Client: What surface of the target, a bacterial acyl carrier protein, does my nanobody cover?

The target is: METEEILRELDTIFRDILKNENIALTPATTAKDVEGWDSLTNMRLITAIEKHYNIRFGLREILKFKHVGDLCASIQAKKK

The starting nanobody is: QVQLVESGGGLVQPGGSLRLSCAASGRLSEDYILNWVRQPPGKGLEWVSGISVDNDFVVYADSVEGRFTIIRDNDKKMVYLQMTSLKTEDTAVYYCAKDDVDDSPDDEPFDSEGQGTQVTVSS

A model of the two together, with the target as the first chain:
Amino acid sequence: METEEILRELDTIFRDILKNENIALTPATTAKDVEGWDSLTNMRLITAIEKHYNIRFGLREILKFKHVGDLCASIQAKKK
Amino acid sequence: QVQLVESGGGLVQPGGSLRLSCAASGRLSEDYILNWVRQPPGKGLEWVSGISVDNDFVVYADSVEGRFTIIRDNDKKMVYLQMTSLKTEDTAVYYCAKDDVDDSPDDEPFDSEGQGTQVTVSS
């Protein structure tokens, strides 16, 4: 999958979990850039993403995501 | 580099509480993920919890979720592990370990670790 496809799918997941239809993610987006993205909602987002792609993130790996681009790269790697 | 010193271990009864401390020298909050790992008797290292660099995101191993709380205090250059509802299975040497945000995947060794602090949960 291309990064842009993943970003658009993540937009949908983020908008639903964070209750904000205006979210438009870029690879450079951080948690500070997105209202409502905190430690609790981060784990809800991770769970929703794991279900959507049928993948599992490592627990240390979750802590290393700094930008949405890192998340996209991990999704790509886990989907092959 | 950051030097890490753990303390606060001890002997407690099942159901008890204990607070571990990790003192860091150098620059802590911006460059490093801090983790607690443990080594039970006769077993390998087991990751317990970690706290992210900028936004204090926390993640716990399933075995400790709901019982342990990781806390970072940047002003004091300290990370704590507040443990409650302790079980005999929690008996281990606990280490504070740093992880660089630019590091390789999860199976890489930690950049540095302290000497560890013993936690023993026994009647």

Consultant: A mostly helical patch, with target Ala31 and Trp37 to Asn42 on one side, and on the other Leu59 and Leu63 among the basic Arg60, Lys64 and Lys66. Numbering is sequential along each chain, not an antibody scheme. All structures and binding outcomes here are computed, so experiments might disagree.

Client: Could you check whether D103S gives the target a stronger partner? Binder Asp103 grazes target Lys64.

Consultant: No, an equivalent one is predicted, so the starting design stays. Ser103 hydrogen bonds to target Lys64, but binder Asp106 and Glu108 lose contacts with target Arg60, perhaps cancelling the gain.

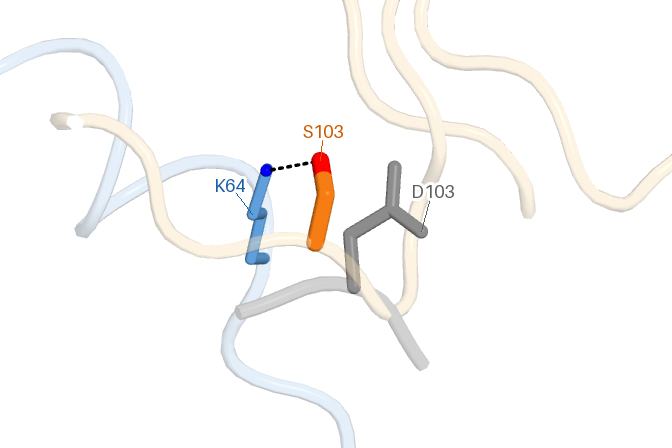
D103S beside target Lys64, with the old side chain gray, the new one orange and the target blue. These views use one predicted model apiece and draw its polar contacts as dashes; only those that persist from model to model count as bonds in the text.

Client: I need something at least as good as the current lead. Does G50W, F57Q, D106W, F110D clear that bar? Binder Gly50 brushes target Leu63, and Phe57 rests against target Ala31, Trp37, Asp38, Ser39 and Asn42. Asp106 contacts target Gly58, Arg60 and Glu61, and Phe110 meets target Arg60.

Consultant: No, it falls far short in the predictions. No reliable binding mode emerges, so no single replacement can be blamed.

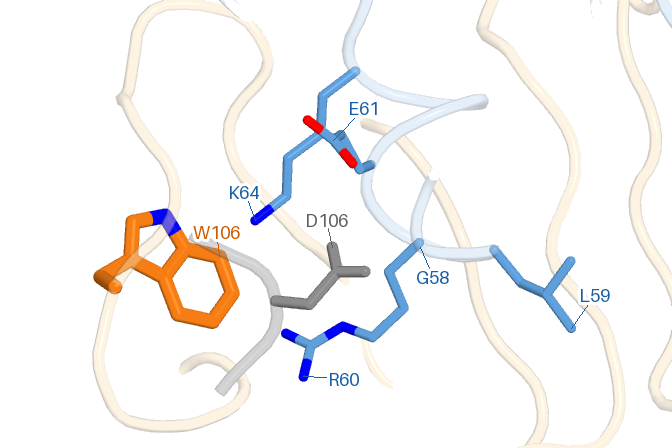
D106W overlaid on the earlier pose, near target Gly58, Arg60 and Glu61.

Client: Is binding better with E30V, G50L, V58T and P105I? Binder Val58 makes a backbone hydrogen bond to target Ser39, while Glu30, Gly50 and Pro105 skim target Lys66, Leu63 and Lys64, respectively.

Consultant: No, it is modelled as far worse, without a trustworthy placement. Crowding at binder position 50 is one possibility.

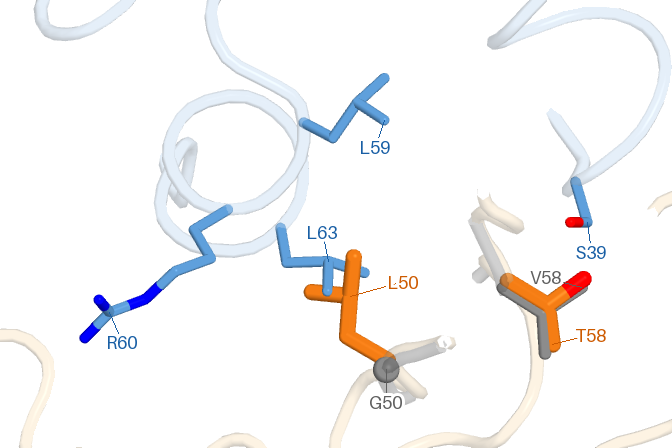
V58T and G50L overlaid on the earlier pose, near target Ser39 and Leu63.

Client: Do I33V, D54K, F57Y and V101I make a stronger partner? Binder Ile33 leans on target Leu63 and Lys64, Asp54 pairs with target Lys66, Phe57 covers the target's Trp37 patch, and Val101 grazes target Lys64.

Consultant: No, a weaker one is expected, and its placement is uncertain. Lys54 may be repelled by the target's lysines.

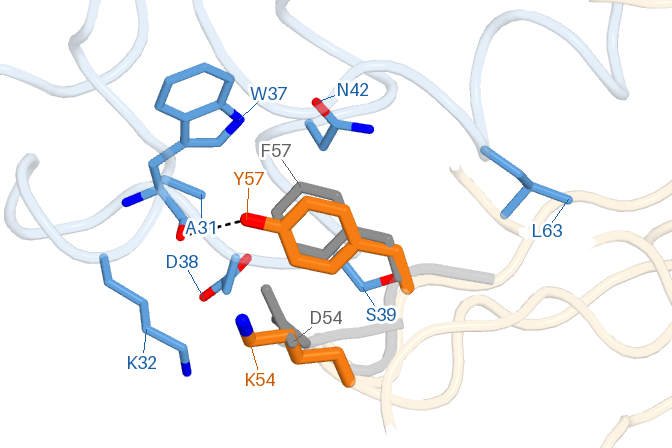
F57Y and D54K with target Lys32, Trp37 and Asn42.

Client: Does D107G at least match the current lead? Binder Asp107 has no lasting target contact.

Consultant: Yes, it is predicted to surpass it, and becomes the current lead. Gly107 brushes target Arg60 and binder Asp103 gains a backbone hydrogen bond to target Lys64, though binder Asp106 loses contacts. Glycine's flexibility may let the loop settle more comfortably.

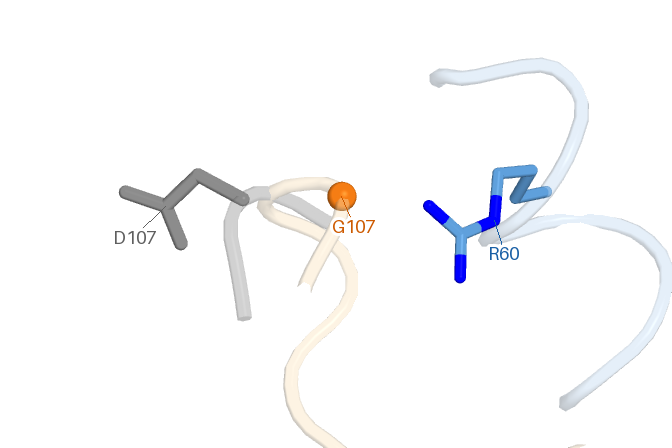
D107G with target Arg60.

Client: Does V53L improve binding? Binder Val53 makes no consistent contact.

Consultant: Yes, computed binding is better, and the replacement is kept. Leu53 has no consistent contact either, and binder Asp103 and Ser104 lose backbone hydrogen bonds to target Lys64, so contacts don't explain the gain.

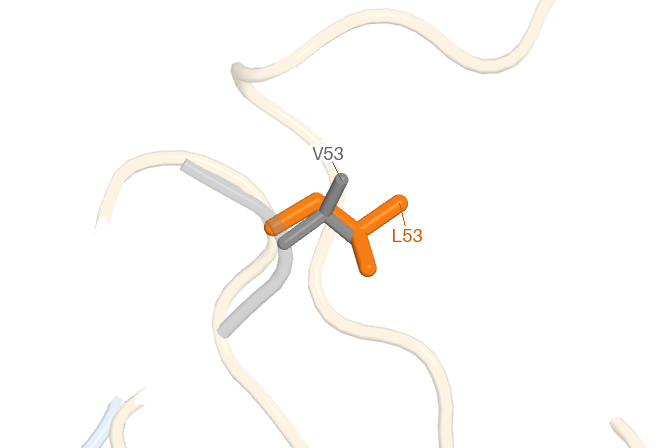
V53L, with no target residue close enough to draw.

Client: Would I33F, N55S, F57V and V58A give a stronger partner? Binder Ile33 meets target Leu63 and Lys64, Asn55 skims target Ala31, and Phe57 and Val58 hold the area around target Ser39.

Consultant: No, a far weaker one is predicted, with no dependable pose. Valine may be too small to stand in for the ring, but nothing isolates it.

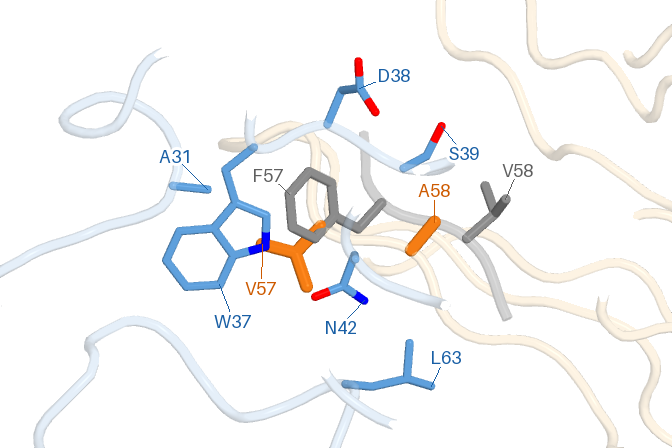
F57V and V58A with target Trp37, Ser39 and Asn42.

Client: Is the N55W, F57L variant as good as the current lead? Both old residues reach target Ala31, Asn55 only faintly.

Consultant: No, it is expected to fall far short. Trp55 lies against target Ala31, Trp37 and Phe65, while Leu57 gains target Leu63 but loses Ala31, Trp37 and Asp38. The new packing apparently cannot replace the old.

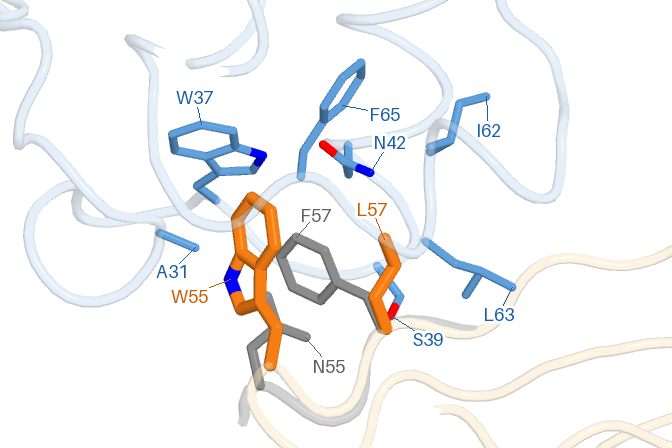
F57L and N55W with target Ala31, Trp37 and Phe65.

Client: Does it bind better with D31N and E108D? Binder Asp31 forms a salt bridge with target Lys66, and Glu108 grazes target Arg60.

Consultant: No, about the same as modelled, so neither is kept. That bridge goes, but binder Asp54 and Asp99 gain bridges to target Lys32 and Lys64, which may compensate.

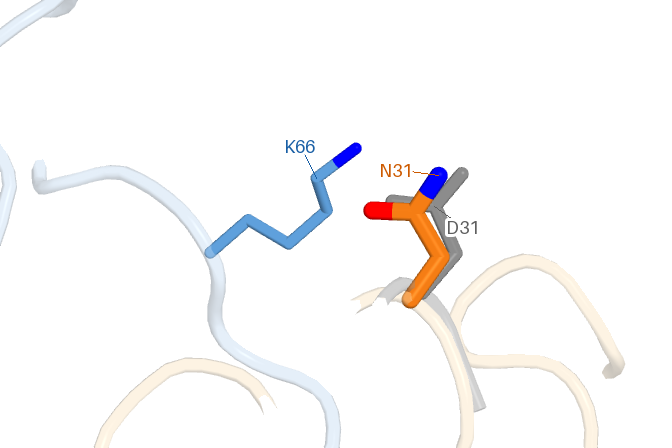
D31N with target Lys66.

Client: Could you check whether V59E makes a stronger partner? Binder Val59 nestles against target Leu59, Ile62 and Leu63.

Consultant: The prediction is a far weaker one. Glu59 keeps both leucines but loses target Ile62, and burying a charge among these hydrophobic side chains is probably costly.

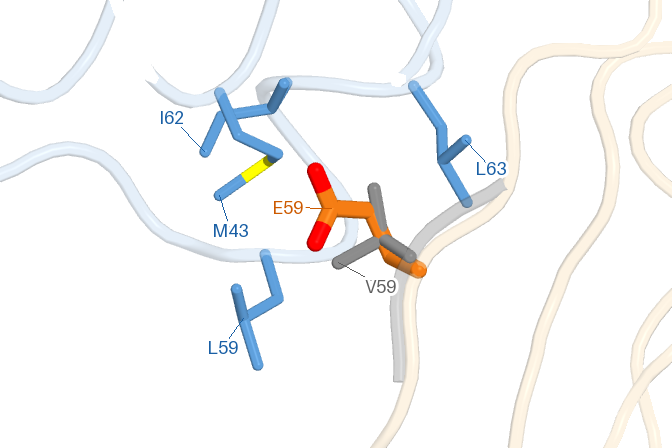
V59E with target Leu59, Ile62 and Leu63.

Client: Does I33F hold up against the current lead? Binder Ile33 sits on target Leu63 and Lys64.

Consultant: No, its computed binding falls short. Phe33 touches the same residues and contacts are gained elsewhere, so the cause is unclear. The ring may simply fit less well.

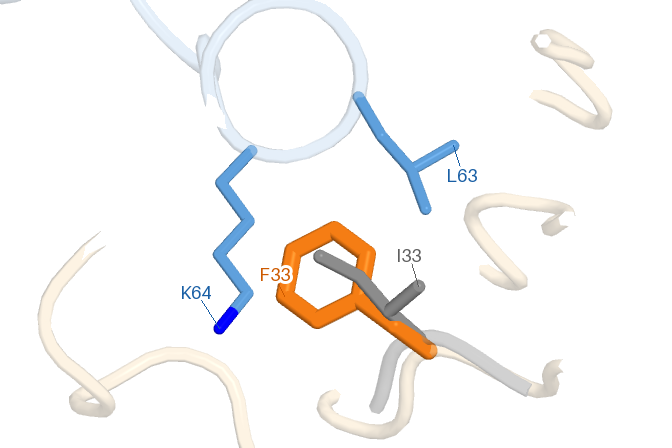
I33F with target Leu63 and Lys64.

Client: Is binding better with G50S? Binder Gly50 only just reaches target Leu63.

Consultant: No, it is predicted to be far worse. Ser50 brushes target Arg60 and Leu63, binder Ser52 settles on that leucine, and binder Val59 loses target Ile62. Even a small side chain seems to disturb the fit, consistent with the tryptophan and leucine variants here.

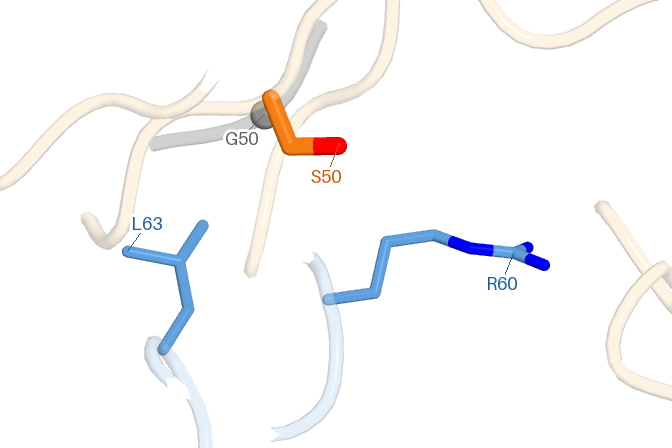
G50S with target Arg60 and Leu63.

Client: Do I33L and V59F give a stronger partner? Binder Ile33 and Val59 both press on target Leu63 and its neighbours.

Consultant: No, a far weaker one is expected. Leu33 loses target Lys64, Phe59 loses target Leu59, and binder Trp47 shifts from target Arg60 to Leu63. Shape seems to matter as well as hydrophobicity.

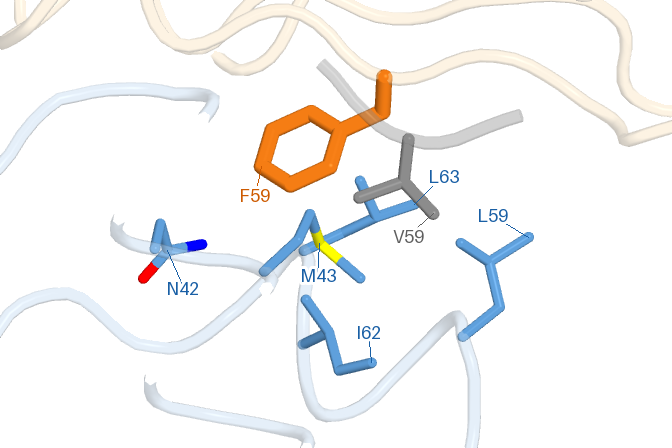
V59F with target Leu59, Ile62 and Leu63.

Client: Does S52N with S104D meet the current lead's standard? Binder Ser52 skims target Leu63, and Ser104 now has no stable contact.

Consultant: Yes, and exceeds it in the predictions, so both carry forward. Asn52 hydrogen bonds to the backbone of target Leu63, and Asp104 grazes target Lys64. Binder Asp54 and Asp99 gain salt bridges to target Lys32 and Lys64. The amide's longer reach, the added negative charge or both may help.

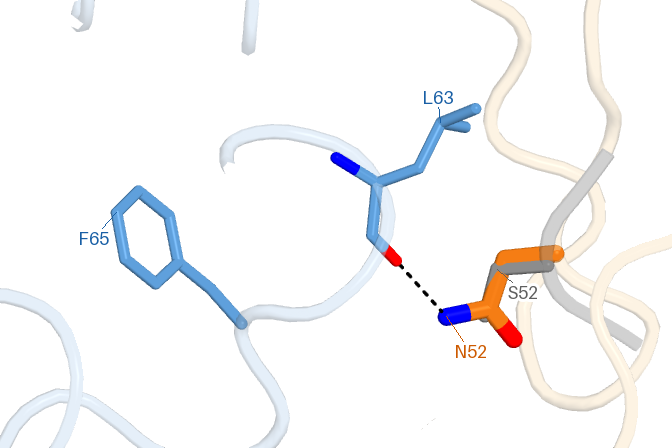
S52N with target Leu63 and Phe65.

Client: Does binding improve with D56G, F57L, V59L and D104K? Binder Asp56 and Asp104 lightly touch target Ser39 and Lys64, Phe57 covers the target's Trp37 patch, and Val59 meets its leucines.

Consultant: No, modelled binding is far worse. Leu59 adds target Met43, but Leu57 retains only target Asp38 and Asn42, and binder Asp102 loses its bridge to target Lys66. Lost ring packing and a positive charge near lysines could both contribute.

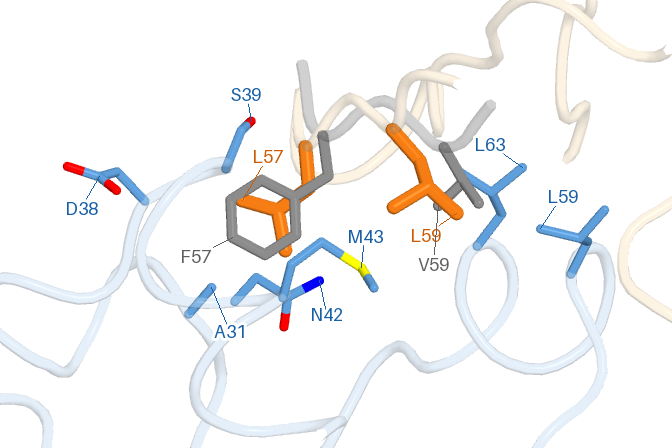
F57L and V59L with target Asp38, Asn42 and Met43.

Client: Would F57I and V58E make a stronger partner? Binder Phe57 spans that Trp37 patch, and Val58 bonds through its backbone to target Ser39.

Consultant: No, a far weaker one is computed. Glu58 preserves the bond, but Ile57 loses target Trp37 and Ser39. The missing ring is a plausible cause, as is an acid near target Asp38.

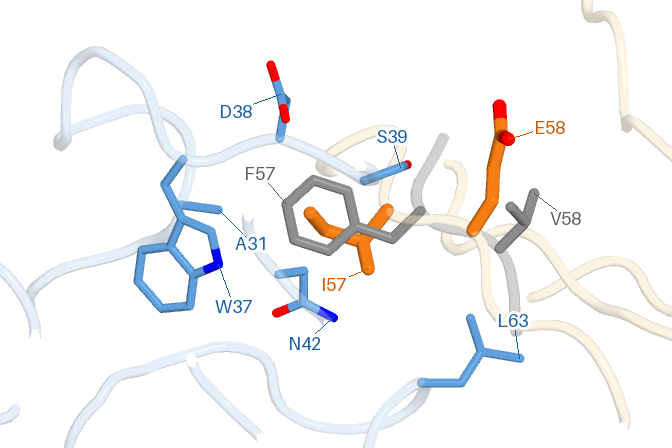
F57I and V58E with target Trp37, Asp38 and Ser39.

Client: Does D56N, V58K, D103S, P109E clear the current lead's bar? Binder Val58 and Asp103 make backbone hydrogen bonds to target Ser39 and Lys64, while Asp56 and Pro109 brush target Ser39 and Arg60.

Consultant: Yes, it is predicted to surpass it, and takes over. Lys58 keeps the backbone bond, Ser103 adds a hydrogen bond to target Lys64, and Glu109 has no lasting contact. Less negative charge near target Asp38 may help, but credit can't be assigned, and D103S alone was neutral earlier.

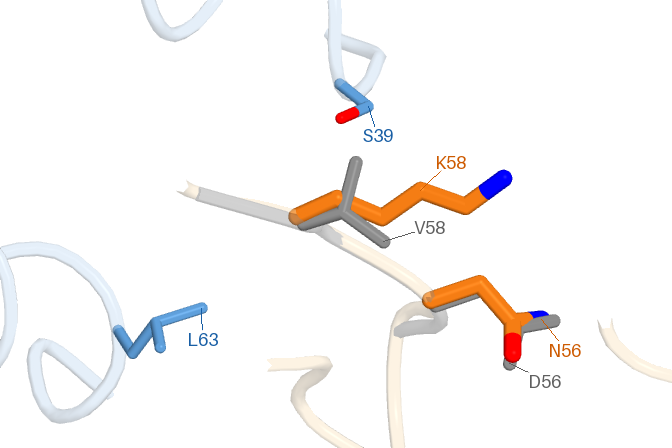
V58K and D56N with target Ser39 and Leu63.

Client: Does it bind better with F110W? Binder Phe110 lies against target Arg60.

Consultant: No, about the same is expected, so Phe110 stays. Trp110 meets the same arginine, which gains a backbone hydrogen bond with binder Pro105. Either ring seems to serve.

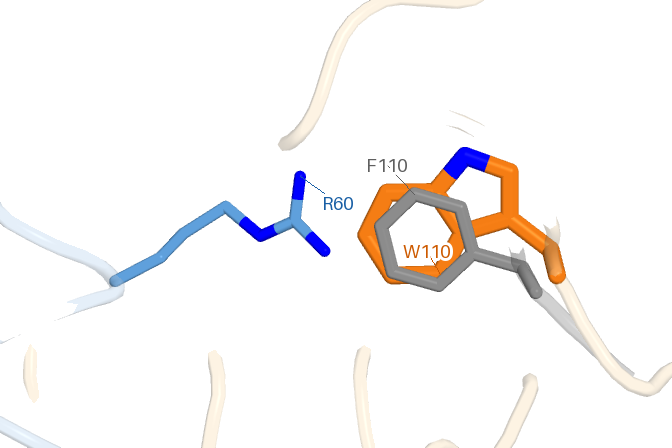
F110W with target Arg60.

Client: Do N52V and N56S give a stronger partner? Binder Asn52 bonds to the backbone of target Leu63, and Asn56 grazes target Ser39.

Consultant: No, a weaker one is predicted. Val52 touches the leucine but its side chain cannot hydrogen bond, the likelier cause since Ser56 keeps its light contact.

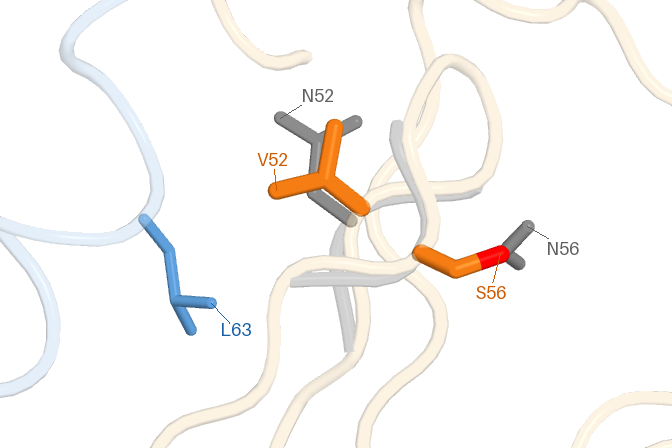
N52V and N56S with target Leu63.

Client: Which design comes out best overall?

Consultant: The one carrying S52N, V53L, D56N, V58K, D103S, S104D, D107G and P109E. It is predicted to bind far better than the start, with a confidently modelled interface.

Its sequence is: QVQLVESGGGLVQPGGSLRLSCAASGRLSEDYILNWVRQPPGKGLEWVSGINLDNNFKVYADSVEGRFTIIRDNDKKMVYLQMTSLKTEDTAVYYCAKDDVDSDPDGEEFDSEGQGTQVTVSS

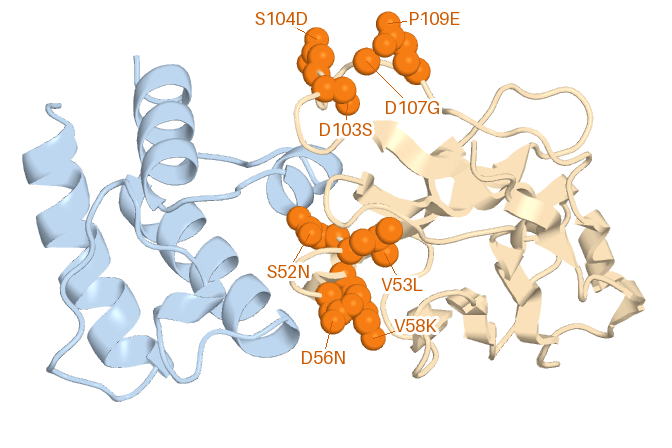
The final complex, with the target pale blue, the binder pale orange and side chains changed from the start as orange spheres.

Client: What does this target want from a binder?

Consultant: The predictions favor a closely fitted hydrophobic centre, with binder Ile33, Trp47 and Val59 against the target's Leu59 to Lys64 stretch, and Gly50 leaving room. They favor binder Phe57 on the target's Trp37 patch, although it is never replaced alone, and an aromatic ring at binder position 110 against target Arg60.

Around that centre, they favor binder Asp54, Asp99 and Asp102 facing the target's basic residues, hydrogen bonds from binder Asn52, Ser103 and the backbone at 58, and glycine at 107. They argue against a side chain at binder position 50, a ring at 33, charge or extra bulk at 59, and giving up phenylalanine at 57.